# Substitution by substitution: a minibinder for a PqqD family protein

The target is a PqqD family protein.

Target sequence: MEVTKMQISGVAKVATTADGKTVLEVAGRPAFELNRVALSIWTRLEAGQSPEEISAQIASEFKAPEELAARDVTRFIKKLKDNLLVYDEN

Starting binder: QADADEEGSDFFLNVNMKRFMSEIELLKYMLKELKKMLKRLLKEKKKSKKQKRRIKRLKKLIKLTKEKIERLEKEEANQ

Every structure and outcome here is a model's prediction, untested by experiment.

## Round 1

Of the parent sequence and the L34N+K68F variant, the better predicted binder is the parent. In the binder's first helix, L34 rests against target V11, which the polar asparagine only grazes. In the second, K68 hydrogen-bonds to the backbone of target D82, something phenylalanine's ring cannot do. Either loss could matter.

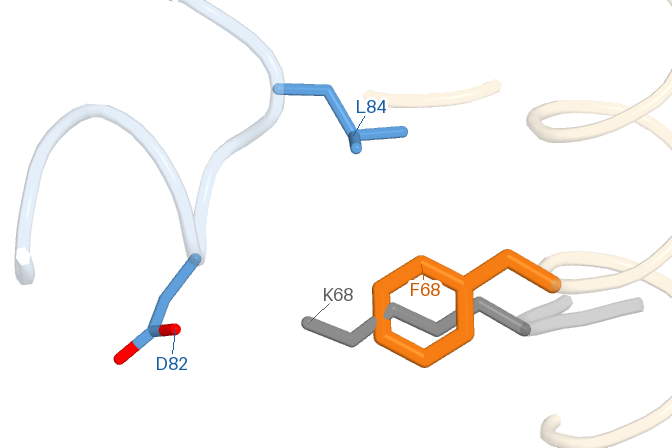
K68F beside target D82 and L84, with the old side chain gray, the new one orange and target residues blue. Dashes in these pictures mark polar contacts in a single prediction; a bond that most other predictions lack is treated as absent in the text.

## Round 2

Introducing A4E+L26Y+Y29L+M30A increases predicted affinity, and this variant becomes the parent sequence. In the first helix, L26 touched only target F32; tyrosine also reaches V26, A31 and N83, hydrogen-bonding to the N83 backbone. L29 gives up a hydrogen bond to target R29, which now forms a salt bridge with binder E25. A30 makes less contact than methionine did, and E4 finds no steady partner. Y26 is a plausible contributor, though nothing isolates it.

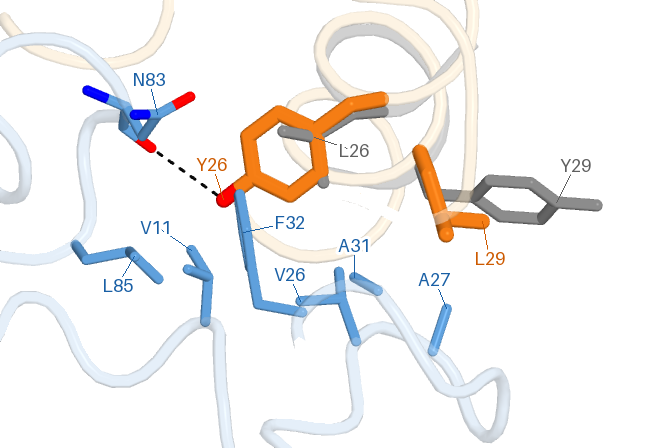
L26Y and Y29L among target V26, A27, A31, F32 and N83.

## Round 3

Carrying E23K+L64I, the binder is predicted to be stronger than the parent sequence, and both substitutions are kept. E23, in the first helix, had no steady partner. Lysine forms a salt bridge with target D82, as binder K68 now does too, while I64 merely brushes target L84. Replacing a negative charge with a positive one near an aspartate probably helps.

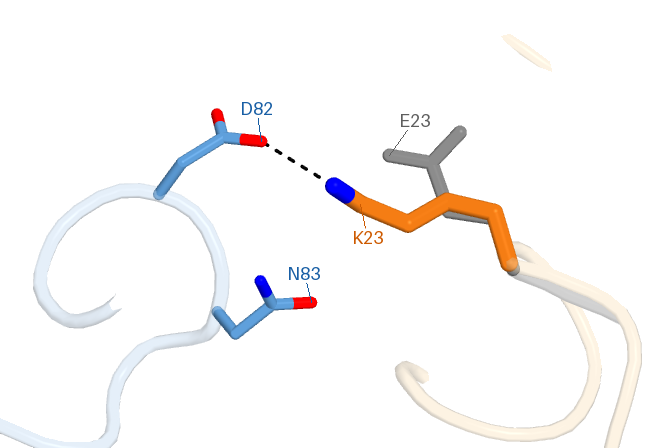
E23K near target D82 and N83.

## Round 4

Per the model, L13V+K18A lowers affinity sharply. Binder loop residue L13 lay against target A64 and A69, with a backbone hydrogen bond to D72; the shorter valine meets A38 instead. In the binder's strand, A18 loses K18's backbone pairing with target E33. Alanine can form that bond too, so the loss likely reflects the shifted pose, which also pulls binder F11 off target D72, R75 and F76.

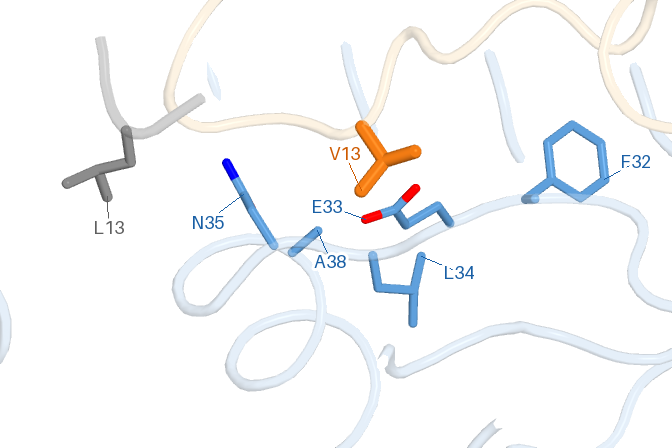
L13V, with the old binder laid onto the new pose, near target L34, N35 and A38.

## Round 5

F12G+V15P+F20K+E33Q — predicted call: worse. Glycine gives up F12's contacts with target A64, P65 and L68, and neighboring F11 loses its hold. K20 keeps the backbone bond to target A31 but covers less surface than phenylalanine. P15 and Q33 retain their predecessors' partners, so suspicion falls on the missing rings.

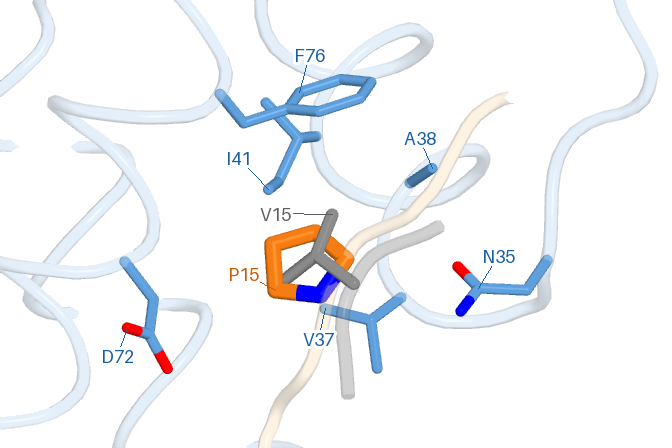
V15P against target V37, A38, I41, D72 and F76.

## Round 6

N16G+R19K+Y26F+L34I may render the binder less potent than the parent sequence, the model predicts. Lacking a hydroxyl, F26 stays in place but loses the hydrogen bond to target N83. G16 keeps its backbone bonds to target N35 without asparagine's side-chain contact, and may loosen the strand. K19 and I34 keep the same partners.

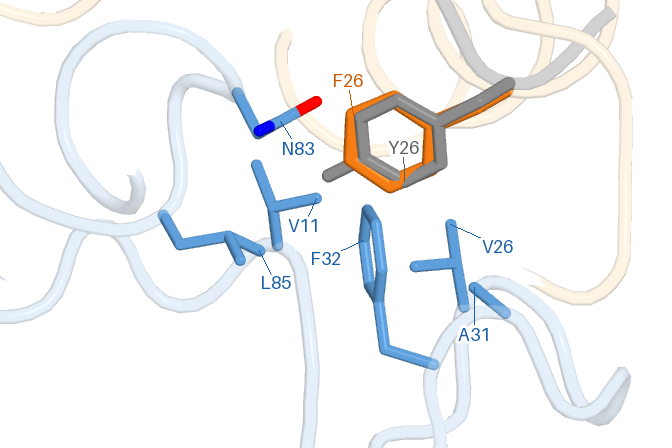
Y26F among target V26, A31, F32, N83 and L85.

## Round 7

Between the parent sequence and F11Y+F12G+L13N+M17P, the model prefers the parent. Binder M17 filled a hydrophobic patch of target F32, L34, F76, L80 and L85; proline reaches only the two phenylalanines. It also constrains the strand, perhaps explaining why binder N16 unpairs from target N35. G12 and N13 make little contact, and Y11 moves to target F62 and A64.

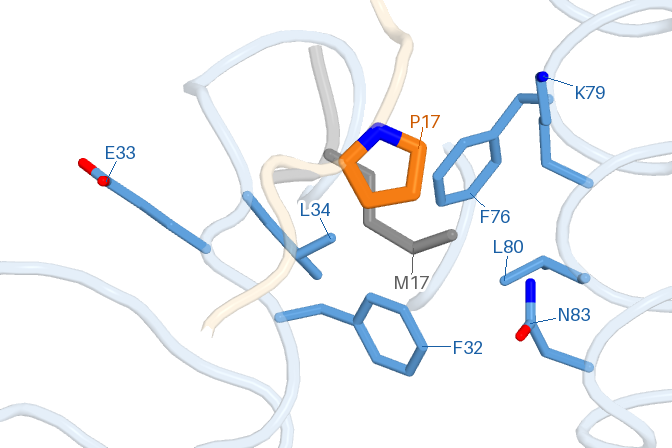
M17P near target F32, L34, F76 and L80.

## Round 8

Introducing S9N+F20L leaves predicted affinity about unchanged, so the parent sequence stays. L20 preserves most of phenylalanine's contacts, including the backbone bond to target A31, but misses V23. N9 adds a hydrogen bond to target K79, while the salt bridges to D82 disappear. Gains and losses may cancel.

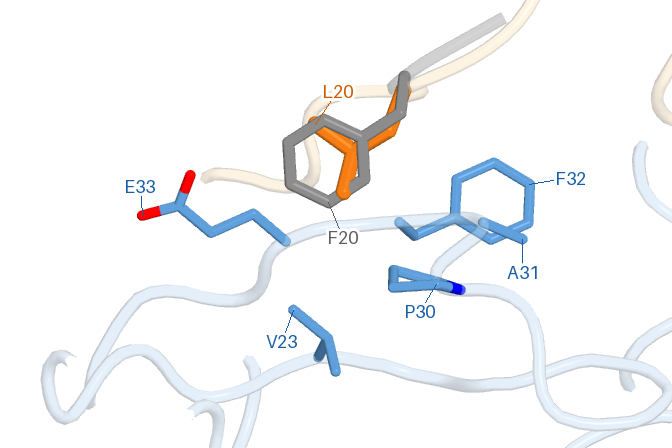
F20L beside target V23, P30, A31, F32 and E33.

## Round 9

With F11E+N16R+M21S+L34Q, the binder is predicted to be far weaker than the parent sequence. The pose shifts: R16 pairs with the backbone of target E33 instead of N35, suggesting that the strand has slipped. E11 abandons the target helix where phenylalanine sat, perhaps repelled by D72. S21 loses target A31, while Q34 still touches target V11.

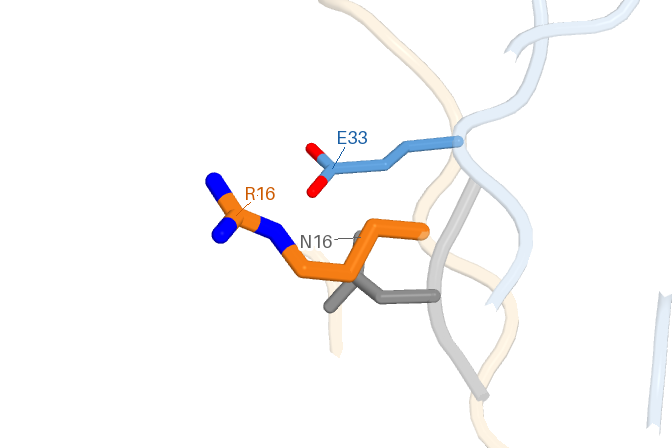
N16R and target E33, with the old binder laid onto the new pose.

## Round 10

According to the model, F11Q+L61N probably lowers affinity. Binder F11 spread across target D72, R75, F76 and K79, whereas glutamine only skims D72. In the second helix, N61 nearly loses leucine's contact with target Y87. Both swap a hydrophobic side chain for an amide, presumably burying less surface.

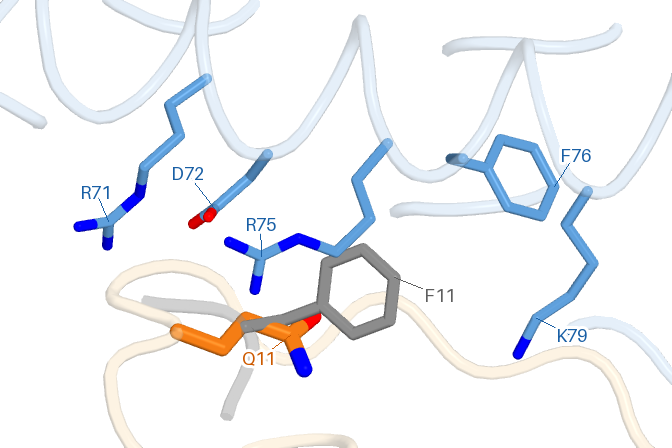
F11Q near target D72, R75, F76 and K79.

## Round 11

For F11R+F12G+L13N+M17P, the predicted call is worse. R11 finds no steady partner, G12 and N13 make only glancing contact, and P17 misses target L34, L80 and L85. Binder N16 again leaves target N35. The resemblance to round 7 points toward the three shared substitutions, without separating them.

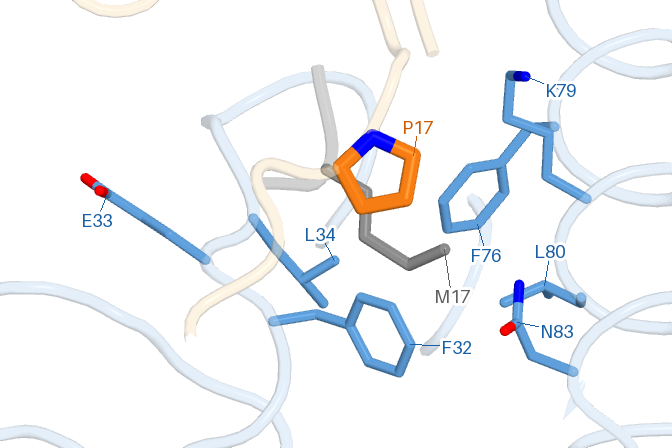
M17P beside target F32, L34, F76, K79 and L80.

## Round 12

E4W+E7D+L29N+L61Y is expected to make the binder less potent than the parent sequence. W4 gains contact with target R75, Y61 adds target L84, and D7 changes little. But N29 retains only target A27, losing leucine's contacts with V26 and R29, and the D82 salt bridges vanish. These losses seem to outweigh the added aromatic surface.

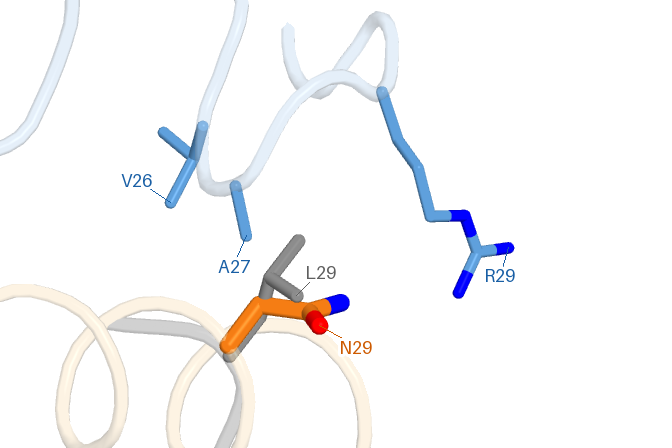
L29N near target V26, A27 and R29.

## Round 13

Of the parent sequence and E4Y+V15Y+M21V+E33T, the parent is predicted to bind better. Binder V15 nestled among target V37, A38, I41, D72 and F76. Tyrosine, probably too large, touches only V37, and binder F11 is dislodged. V21 makes lighter contact with target A31, Y4 has no steady partner, and T33 still meets target V11.

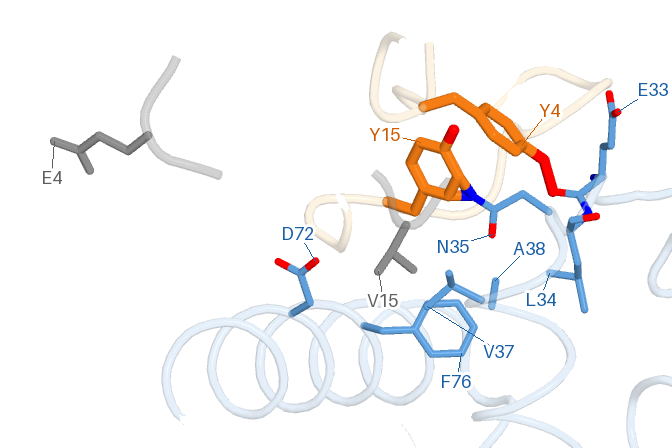
V15Y and E4Y, with target N35, V37, A38, D72 and F76.

## Round 14

Introducing M17Y+Y26W decreases predicted affinity. W26 keeps tyrosine's partners and the hydrogen bond to target N83, adding V11 and L85. Y17, however, loses target L34, L80 and L85, much as proline did. Flexible methionine may enter this patch more easily than a rigid ring, though tryptophan's bulk could share the blame.

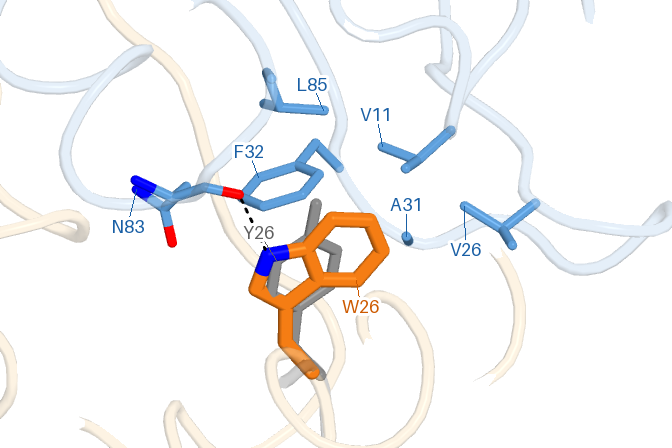
Y26W among target V11, V26, A31, F32, N83 and L85.

## Round 15

Carrying E6Q+E7Q, the binder is predicted to be about as strong as the parent sequence, which is retained. These glutamates near the binder's N-terminus only brushed target K79 and, for E6, R75. The glutamines make no steady contact, so the charges apparently contribute little.

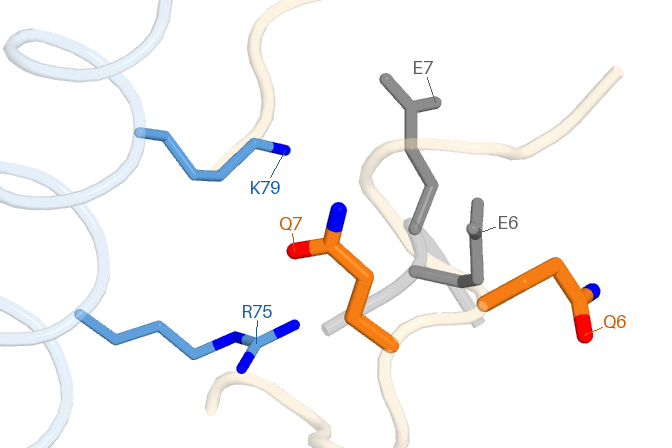
E6Q and E7Q near target R75 and K79.

## Round 16

Per the model, D10N+F11Y probably does not alter affinity, and the parent sequence stands. N10 sits more firmly against target R75. Y11 keeps phenylalanine's contacts with target D72, R75 and F76, though not K79. Tyrosine thus seems acceptable here, suggesting that its displacement in round 7 came from the accompanying substitutions.

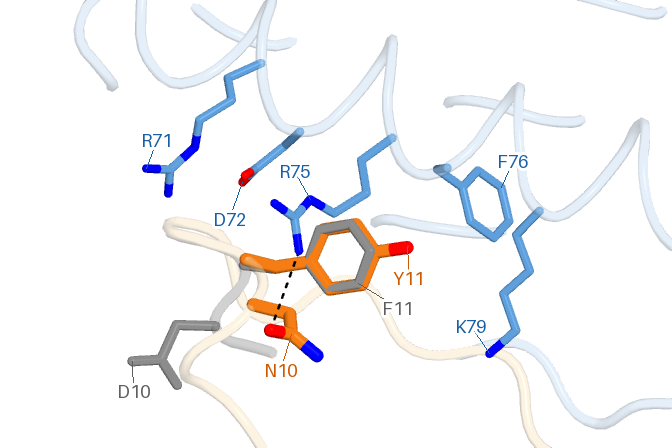
F11Y and D10N beside target D72, R75, F76 and K79.

## What this target wants

The best design comes from round 3, carries A4E+E23K+L26Y+Y29L+M30A+L64I, and is predicted to bind far better than the starting binder.

Final sequence: QADEDEEGSDFFLNVNMKRFMSKIEYLKLALKELKKMLKRLLKEKKKSKKQKRRIKRLKKLIKITKEKIERLEKEEANQ

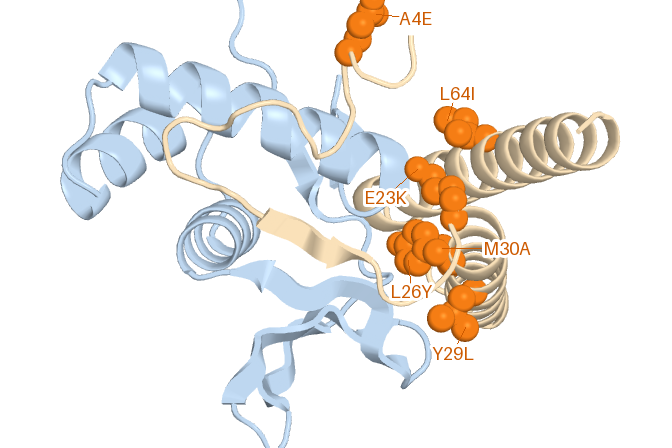
The final complex, with the target pale blue, the binder pale orange and side chains that differ from the start as orange spheres.

The predictions favor a hydrophobic binder loop leading into a strand paired with target E33 and N35. In that loop, they favor phenylalanine or tyrosine at 11 against target R75 and F76, F12 and L13 near target A64, and a compact residue such as valine at 15. The strand does best with N16 and K18 intact and methionine at 17 reaching toward target L80. Phenylalanine or leucine suits position 20, beside target A31.

In the binder's helices, the model favors tyrosine at 26 bonded to target N83, lysines at 23 and 68 facing target D82, and leucines at 29, 34 and 61. Since substitutions came in groups, these individual preferences are inferences.

The predictions argue against small polar residues in place of those leucines, charge at 11, glycine at 12, bulk at 15, and proline or tyrosine at 17. The largest predicted losses come when the loop and strand change together and the pose shifts.